How can an antibody grip a surface where exposed aromatic rings lie among flexible, charged side chains? The target, an RNA recognition motif, poses this problem with its strands and neighboring loops: covering a ring is generally favorable, but covering a charge is costly unless a polar partner takes the place of water. All structures and binding effects described here come from computation, with no experiment behind them.

Target sequence: MQENNKLYVGNLPYTIDDDALANLFAGIEGVEVAEAKVIIDKFSGRSKGFGFVTVANDEMAQVAITAMNGKEVEGREIVVNIAKPMTNRDDRRPSGGGRQNYGRTYR

Starting antibody Fv: VH: QVQLVQSGAEVKKPGASVKVSCETSGYTFDEYEISWVRQAPGHGLEWMGWIFPYANFANYAQKLQGRVTMTTDTSTSTAYMELRSLRSDDTAVYYCARADIDINAADYWGQGTLVTVSS VL: DIQMTQSPSSVSASVGDRVTITCRASQGIDKLLAWFQHKPGKAPKLLIYAASYLQSGVPSRFSGSGSGTDFTLTISSLQPEDFATYYCQQGYDYPYTFGQGTRLEIK

Here is the predicted structure of the unmutated complex.
Amino acid sequence: MQENNKLYVGNLPYTIDDDALANLFAGIEGVEVAEAKVIIDKFSGRSKGFGFVTVANDEMAQVAITAMNGKEVEGREIVVNIAKPMTNRDDRRPSGGGRQNYGRTYR
Amino acid sequence: QVQLVQSGAEVKKPGASVKVSCETSGYTFDEYEISWVRQAPGHGLEWMGWIFPYANFANYAQKLQGRVTMTTDTSTSTAYMELRSLRSDDTAVYYCARADIDINAADYWGQGTLVTVSS
Amino acid sequence: DIQMTQSPSSVSASVGDRVTITCRASQGIDKLLAWFQHKPGKAPKLLIYAASYLQSGVPSRFSGSGSGTDFTLTISSLQPEDFATYYCQQGYDYPYTFGQGTRLEIK
């Protein structure tokens, strides 16, 4: 099984991009952010209101959940949970609606 | 081929709870979302919520908030919807569907489960 | 909530006719609209996603168009098996509301 160091972050304000998401979690004492990615709707280019944050290890993921789950960000209470390891989502449909980046998606 | 097979019809009294199961096959369960939709007699389709198995997260229609719980069991590739404090206007056919947030739609649907709430 | 209004509520048409059903959103939803076919005793079936993309296995006589608030579903040459109720659904913001439905009857 993979480490539990990837976080799902939901109910994000649509204004939050990858950098803003990374900065939210990097501000937590004891947390090192390795990657942050907001999921973009491929038809409109708009944030889907959720994303993923990868931290350095399992302990940092738990610290991040405790600090951020239910926290208000720009008037919204965000949700933070351990993301389940997944296969590549970009292979679910043939091209026509765009694709997520394969090399940086959650697994 | 993708299949969603739901539990059988139920008859309930007002105030009871119902839990409908939705067993999936033919795809990797936790790569997609599950949507729940119902249709009361003589009415159109009503979106109840989506559950995100890979995130342990569900988003419910506000009118049902507090009465509905959606869960999954990845080991059996099964989704569940529980509706509590049933009222007569909860009489409906309840559908589960494989949702795909990449297209913002559900592409494969279960056969439906009739829930009748009567005194 | 985003309200979705379909027109007409019902239509009777002959085999071979061109049928157009409209769907209007109470606010802009970009192209985040799906169309479904629902026959009595069967599960709903996805026809069109993202306003204009044909779902795999759906006959090419079905097409969709629109963006913003106004959308159409067109059946270019009506077939006997197209007797059903048709629903639009927005996928822009929770709750993902449906239109009230359009019942298509074949003469």
């Amino acid at each position: 099984m993979q480490e539990n160091n990837k976080l799902y972050v939901g109910n994000l304000p649509y204004t939050i991009d990858d950098d803003a998401l990374a900065n939210l979690f990097a501000g937590i004492e004891g947390v090192e952010v390795a990657e942050a990615k907001v999921i973009i709707d491929k038809f409109s280019g708009r944030s889907k209101g959720f994303g993923f944050v990868t931290v350095a290890n399992d302990e940092m993921a738990q610290v991040a959940i405790t600090a951020m789950n239910g926290k208000e960000v720009e008037g919204r209470e965000i949700v933070v949970n351990i993301a389940k390891p997944m296969t590549n989502r970009d292979d679910r449909r043939p091209s026509g609606g765009g694709r997520q980046n394969y090399g940086r998606t959650y697994r | 081929q993708v299949q969603l097979v739901q539990s059988g019809a139920e008859v309930k009294k007002p105030g009871a709870s119902v839990k409908v199961s939705c067993e999936t096959s033919g795809y990797t369960f936790d790569e997609y979302e599950i949507s729940w939709v119902r249709q009361a007699p003589g009415h159109g389709l009503e979106w109840m919520g989506w559950i995100f198995p890979y995130a342990n997260f569900a988003n419910y229609a506000q009118k049902l908030q507090g009465r509905v719980t959606m869960t999954t069991d990845t080991s059996t590739s099964t989704a569940y919807m529980e509706l509590r404090s049933l009222r007569s206007d909860d009489t409906a056919v309840y559908y589960c569907a494989r949702a795909d947030i990449d297209i913002n739609a559900a592409d494969y649907w279960g056969q439906g489960t009739l829930v009748t709430v009567s005194s | 909530d985003i309200q979705m209004t379909q027109s007409p509520s019902s239509v009777s048409a002959s085999v071979g006719d061109r049928v157009t059903i409209t769907c209007r959103a109470s606010q802009g939803i970009d192209k985040l609209l799906a169309w479904f076919q629902h026959k009595p005793g069967k599960a709903p079936k996805l026809l069109i996603y993202a306003a204009s993309y044909l779902q795999s296995g759906v006959p090419s006589r079905f097409s969709g168009s629109g963006s913003g608030t106004d959308f159409t579903l067109t059946i270019s040459s009506l077939q006997p098996e197209d007797f059903a109720t048709y629903y639009c659904q927005q996928g822009y913001d929770y709750p993902y509301t449906f239109g009230q439905g359009t019942r298509l009857e074949i003469k």

Binder residues carry H: for the heavy chain or L: for the light chain, and target residues have no prefix. Numbering is sequential along each chain. Each variant is compared with the reference, the best design so far, which is initially the starting antibody.

What follows from H:Y54→F and H:N56→Y, both in CDR-H2? The pair is predicted to be neutral, and the reference stands. Phenylalanine keeps the tyrosine's packing against target F52 and its main-chain hydrogen bond with K84, but loses M86. H:Y56 rests against K84, whereas the asparagine only grazes N81. A loss and a gain may cancel, or neither may matter much.

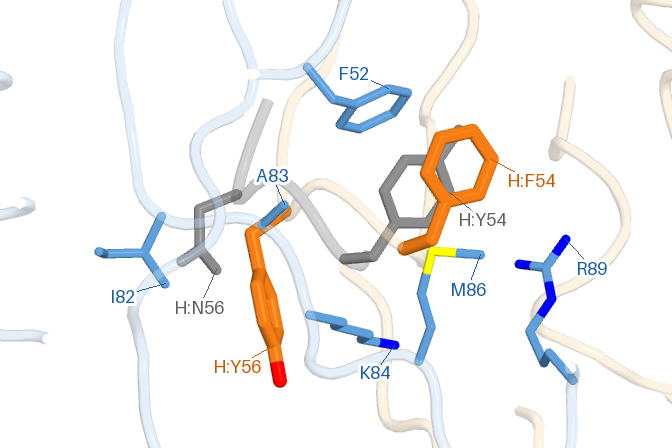
H:Y54→F and H:N56→Y near F52, K84 and M86, with old side chains gray, new ones orange and target residues blue. Throughout, dashed lines are the polar contacts of just the one model drawn; the text follows the consensus of the predictions, so the two can differ.

How does the antibody fare with H:F57→H in CDR-H2 and L:Y92→W in CDR-L3? This variant is predicted to be beneficial and becomes the reference. Histidine lies against Y8 and V79 as phenylalanine does, while adding polar ring atoms. Tryptophan gives up the tyrosine's side-chain hydrogen bond to R46 but retains the packing and backbone bond, and its broad ring may suit arginine's flat, charged end. H:F52 also gains contact with Y8. Neither replacement can be credited alone.

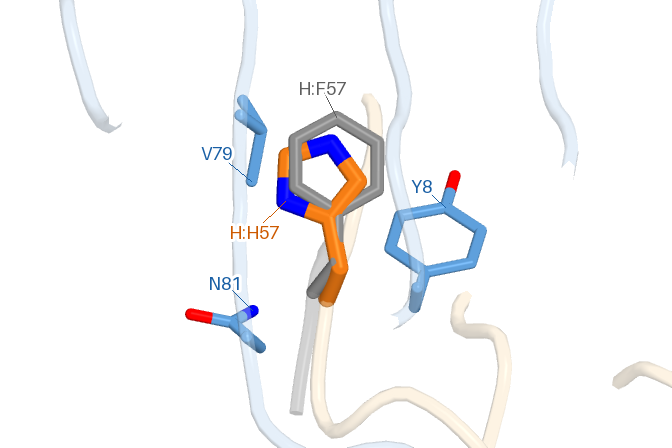
H:F57→H beside target Y8, V79 and N81.

What if H:E31→H, H:D102→L, H:N104→K and L:W92→R are made together? The combination is predicted to be strongly deleterious and is discarded. In the reference, CDR-H3 supplies a salt bridge from H:D102 to R89 and a hydrogen bond from H:N104 to K48, while L:W92 lies against R46 and H:E31 skims N88 and R89. The variant cannot be placed reliably, so its contacts are unknown. Removing acids and adding bases opposite these basic residues plausibly causes repulsion.

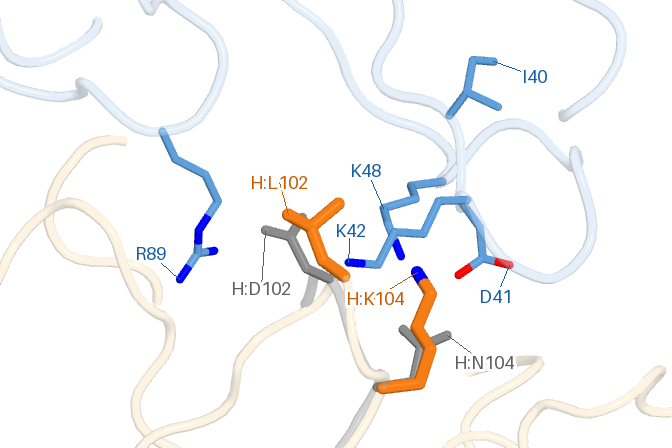
H:D102→L and H:N104→K, laid onto the earlier design's pose, with target D41, K48 and R89.

What does H:Y54→D do alone? It is predicted to be deleterious, so tyrosine stays. The main-chain bond with K84 survives, but packing against target Y8 and F52 disappears and the binder shifts. A short, charged side chain is probably poor cover for this aromatic patch, even with a lysine nearby.

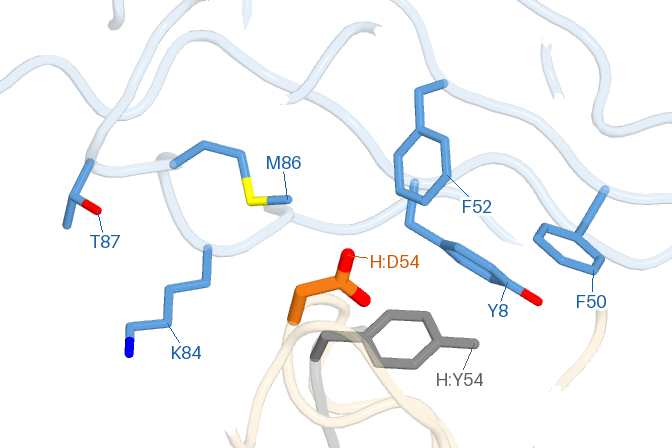
H:Y54→D among target Y8, F50, F52 and K84.

How does H:D30→L in CDR-H1 affect this reference? The prediction is neutral, and the replacement is not kept. Aspartate only brushes K84 and M86, while leucine settles against K84. Lysine's hydrocarbon stem can accept a nonpolar neighbor, but that contact brings no evident advantage here.

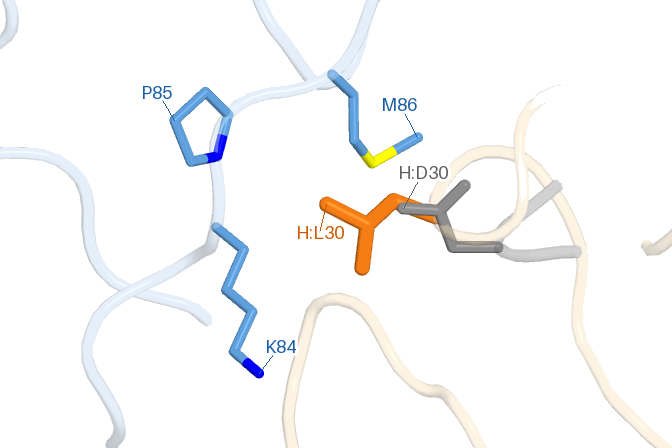
H:D30→L next to target K84, P85 and M86.

What comes of removing a CDR-H1 hydroxyl through H:Y32→F? This is predicted to be neutral, leaving the reference unchanged. A glancing contact with R89 gives way to an equally faint one with R92, suggesting that the hydroxyl contributes little.

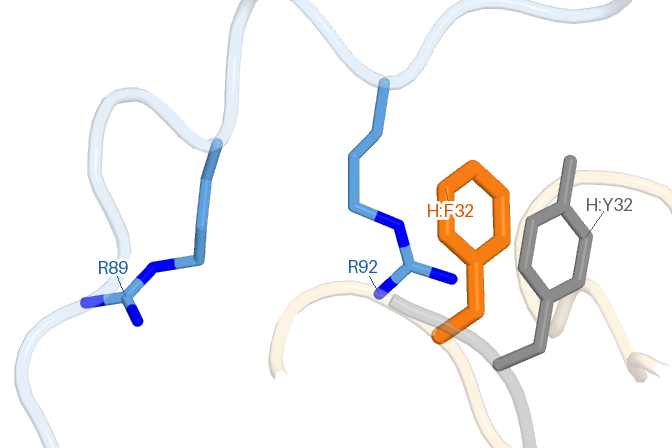
H:Y32→F with target R89 and R92.

And what about H:Y32→K at the same position? Lysine is predicted to be deleterious and is set aside. It finds no lasting target partner, though losing the faint R89 contact hardly explains the result. Since phenylalanine is tolerated, the ring may support the binder's loop, or a positive charge may be unwelcome at this spot near the target's arginines.

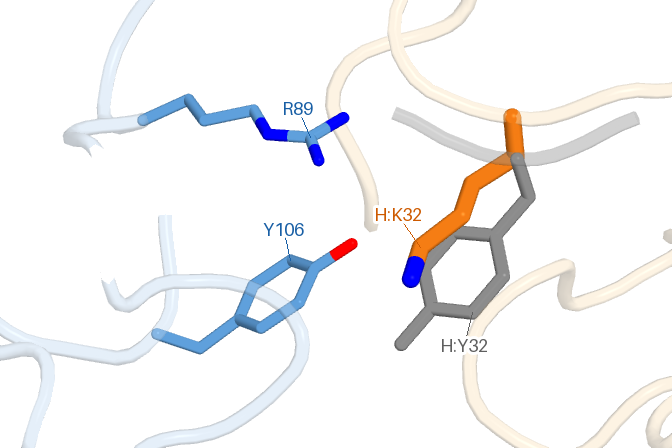
H:Y32→K with target R89 and Y106.

What is the combined effect of H:E31→K, H:F52→W, H:P53→A and L:D30→S? It is predicted to be beneficial, and all four enter the reference. In CDR-H2, H:W52 keeps the contacts with Y8 and F50 and also reaches Y102. H:K31 grazes M86 instead of N88 and R89, L:S30 preserves the contact with S44, and H:A53, like the proline, has no steady partner.

The binder repositions, bringing H:Y54 against A83 and K84 and giving H:N56 a backbone hydrogen bond to N81. A larger ring and release of proline's constraint may seat CDR-H2 better, although the individual contributions cannot be separated.

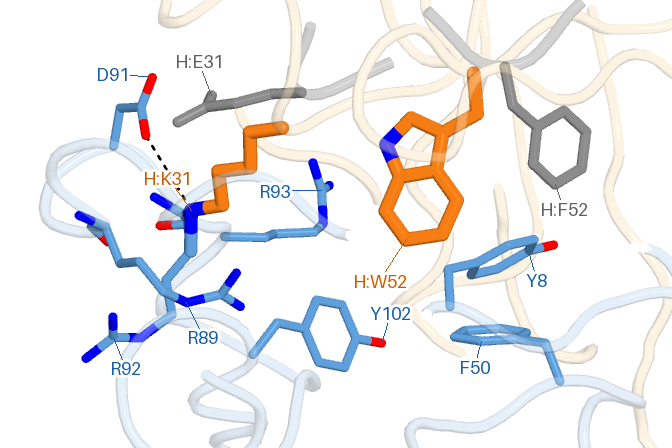
H:E31→K and H:F52→W with target Y8, F50, R89 and Y102.

What happens with L:Y53→L in CDR-L2? The replacement is predicted to be neutral and is not adopted. Leucine meets F43 as tyrosine does, so an aliphatic side chain appears adequate here. L:S30 and L:L32 lose contact with S44 without an evident net cost.

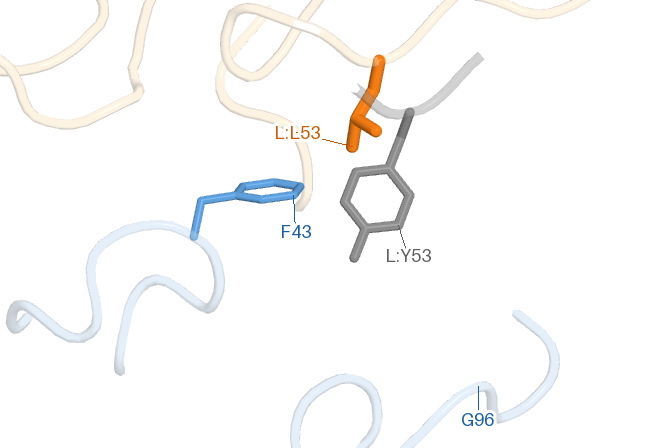
L:Y53→L beside target F43 and G96.

How does the same exchange play out in the nearby framework, as L:Y49→L? Here it is predicted to be deleterious, and the tyrosine is retained. Leucine still touches F43, but the complex rearranges. H:W52 loses Y102, H:A55 loses its backbone bond to N81, and H:I101 no longer packs against K48. New contacts, including a salt bridge from H:E33 to K48, apparently fail to compensate. This tyrosine may help set the orientation of the whole antibody.

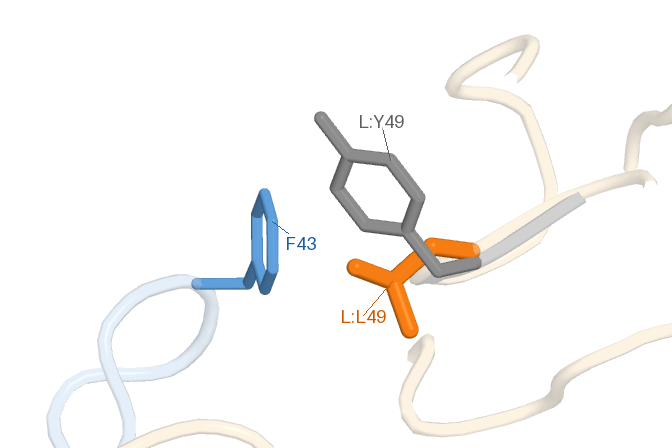
L:Y49→L at target F43, with the old binder laid onto the new pose.

What does H:D30→L do in the present reference? It is predicted to be beneficial and is carried forward. Aspartate makes only a marginal contact with T87, whereas leucine, with a shift of the binder, lies against both K84 and M86. The earlier, neutral version packs against K84 alone. The intervening replacements probably let leucine reach more nonpolar surface, a reminder that a replacement's value depends on its surroundings.

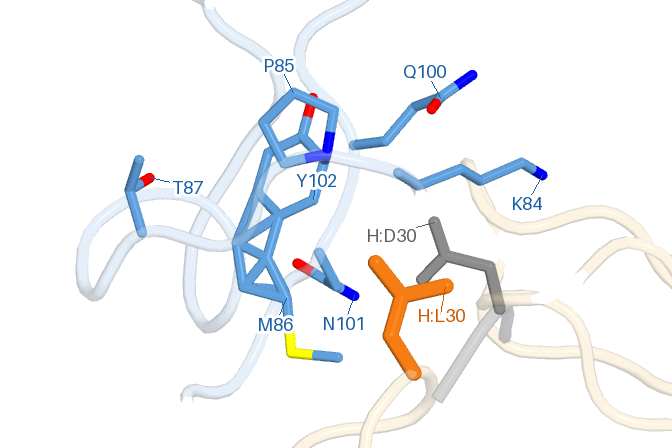
H:D30→L near target K84, P85, M86 and T87.

What results from pairing H:H57→W with L:Y53→I? The variant is predicted to be strongly deleterious and is dropped. In the reference, histidine hydrogen-bonds to Y8 and packs against Y8 and V79. Tryptophan keeps only V79 as the binder moves, while isoleucine maintains the contact with F43. The lost Y8 interactions make the bulky tryptophan the likelier cause, but tolerance of leucine at L:53 does not clear isoleucine, which branches closer to the backbone.

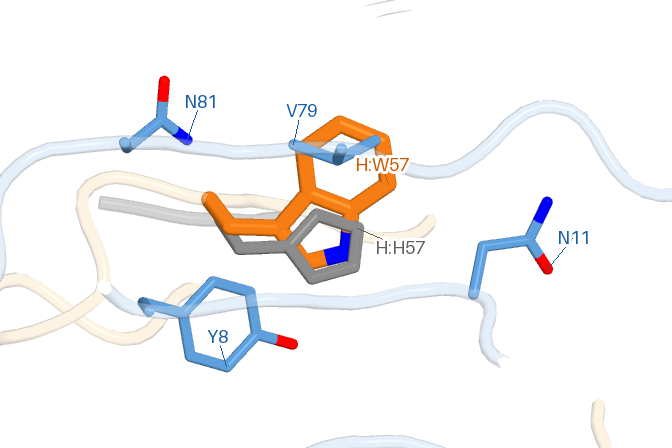
H:H57→W with target Y8, N11, V79 and N81.

How do H:L30→N, H:W52→F, H:Y54→R and L:W92→Y act together? They are predicted to be strongly deleterious, and none is kept. Asparagine trades leucine's packing on K84 and M86 for a hydrogen bond to the P85 backbone. Arginine preserves much of the tyrosine's packing and adds a bond to the K84 backbone, but loses A83 and brings its charge close to K6.

The restored H:F52 and L:Y92 keep the partners of the tryptophans they replace, yet the binder shifts and H:N56 loses its bond to N81. Charge repulsion and reduced nonpolar contact plausibly outweigh the new hydrogen bonds.

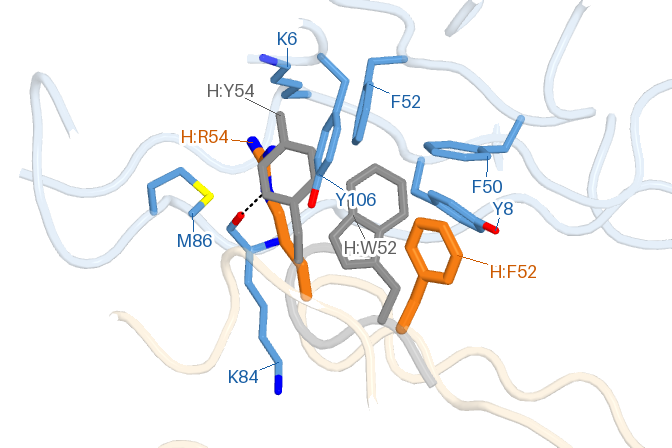
H:Y54→R and H:W52→F among target K6, Y8, F50, F52 and K84.

Where do H:T28→S, H:L30→K, H:Y54→W and L:L32→T lead? This set is predicted to be strongly deleterious, so the reference holds. H:W54 lies on target Y8, F50 and F52, abandoning A83, K84 and M86 along with the main-chain bond. H:K30 only skims the leucine's partners, L:T32 scarcely reaches D41, and H:28 has no steady contact either way. In the shifted complex, H:N56 loses its bond to N81 and H:H57 leaves Y8. The larger ring may pull CDR-H2 out of register, which added packing elsewhere does not seem to offset.

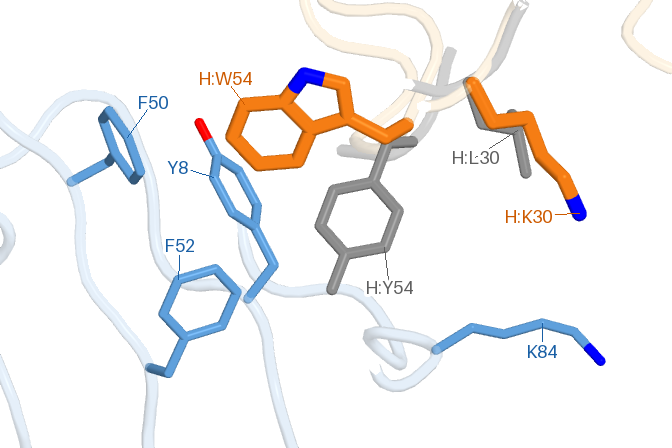
H:Y54→W and H:L30→K with target Y8, F50, F52 and K84, the old binder laid onto the new pose.

What about H:L30→I, H:W52→I, H:A53→Q and H:Y54→I? The predicted effect is strongly deleterious, and the variant is rejected. H:I30 merely brushes P85 instead of covering K84 and M86, while H:I52 loses F50 and hardly meets Y8. H:I54 retains target F52, M86 and the main-chain bond but no longer packs against A83 or K84. H:Q53, like alanine, just grazes K84.

As the binder moves, CDR-H1 gains contacts with N88 and R92, but the bonds from H:N56 to N81 and H:H57 to Y8 break. Hydrophobicity alone seems insufficient where flat rings supply shape and reach.

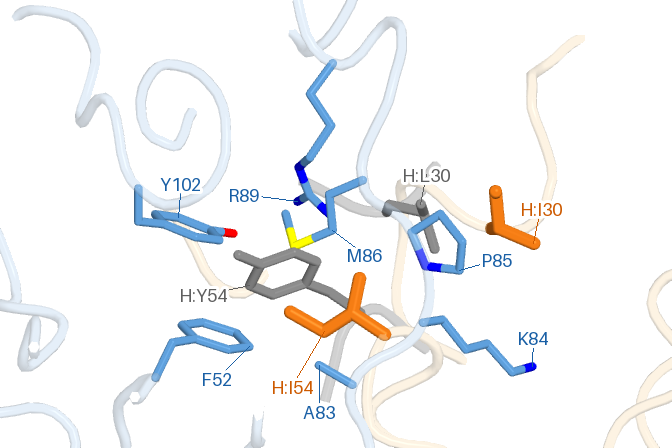
H:Y54→I and H:L30→I near target F52, K84, P85 and M86.

How does H:Y32→F behave in the current background? It is again predicted to be neutral, and tyrosine remains. The tyrosine has no persistent target contact, and phenylalanine only skirts D91 and R99, consistent with a peripheral position.

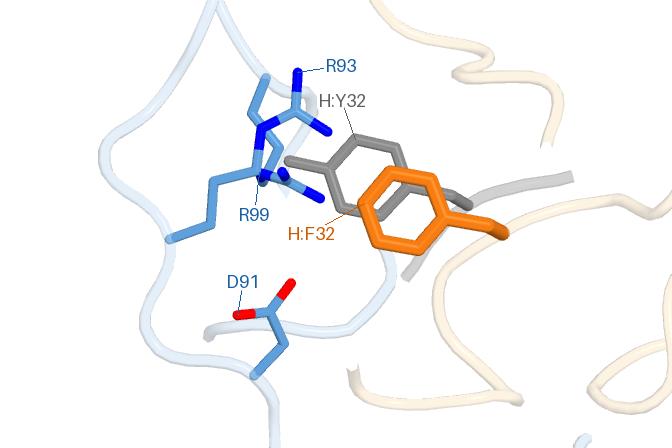
H:Y32→F with target D91, R93 and R99.

What is the effect of H:E33→Q in CDR-H1? It is predicted to be beneficial and joins the reference. The binder shifts, but neither side chain touches the target steadily, so direct contacts do not explain the gain. The glutamate's starting salt bridge with R89 is already absent, and a neutral amide may avoid the cost of an unpaired charge near the interface.

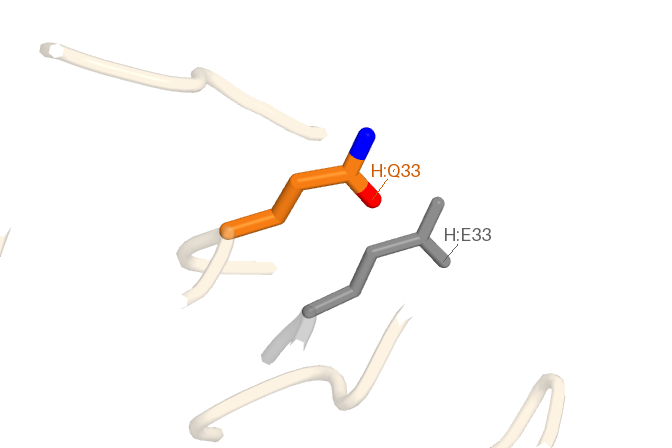
H:E33→Q, with no target residue close enough to be drawn.

This last variant is the best overall and is predicted to be a large improvement on the start, with a confidently modelled interface. It carries H:D30→L, H:E31→K, H:E33→Q, H:F52→W, H:P53→A, H:F57→H, L:D30→S and L:Y92→W.

Final sequence: VH: QVQLVQSGAEVKKPGASVKVSCETSGYTFLKYQISWVRQAPGHGLEWMGWIWAYANHANYAQKLQGRVTMTTDTSTSTAYMELRSLRSDDTAVYYCARADIDINAADYWGQGTLVTVSS VL: DIQMTQSPSSVSASVGDRVTITCRASQGISKLLAWFQHKPGKAPKLLIYAASYLQSGVPSRFSGSGSGTDFTLTISSLQPEDFATYYCQQGWDYPYTFGQGTRLEIK

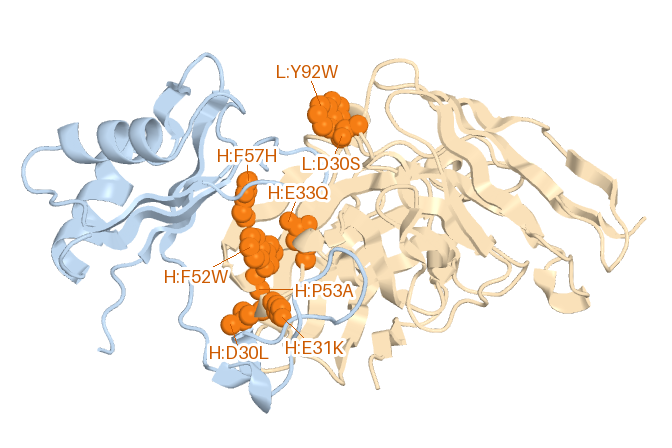
The whole final complex, with the target pale blue, the binder pale orange and side chains that differ from the start as orange spheres.

The predictions favor a binder whose CDR-H2 fits closely over the target's aromatic strands. That means tryptophan at H:52 against Y8 and F50, tyrosine or perhaps phenylalanine at H:54 against target F52 and the K84 loop, and a compact, hydrogen-bonding histidine at H:57 beside Y8. Backbone bonds to N81 and K84 accompany this packing. Once that loop is seated, leucine is favored at H:30 and neutral glutamine at H:33.

Elsewhere, the favored design holds K48 through H:I101 and H:N104, meets F43 with tyrosine at L:49 and a ring or leucine at L:53, and flanks R46 with an aromatic residue at L:92 and the acidic L:D93. The predictions disfavor aspartate at H:54, lysine at H:32 and leucine at L:49. Less certainly, because the evidence comes from combined replacements, they discourage tryptophan at H:54 or H:57, isoleucine in place of the CDR-H2 rings, and positive charges facing K6, R46 or K48.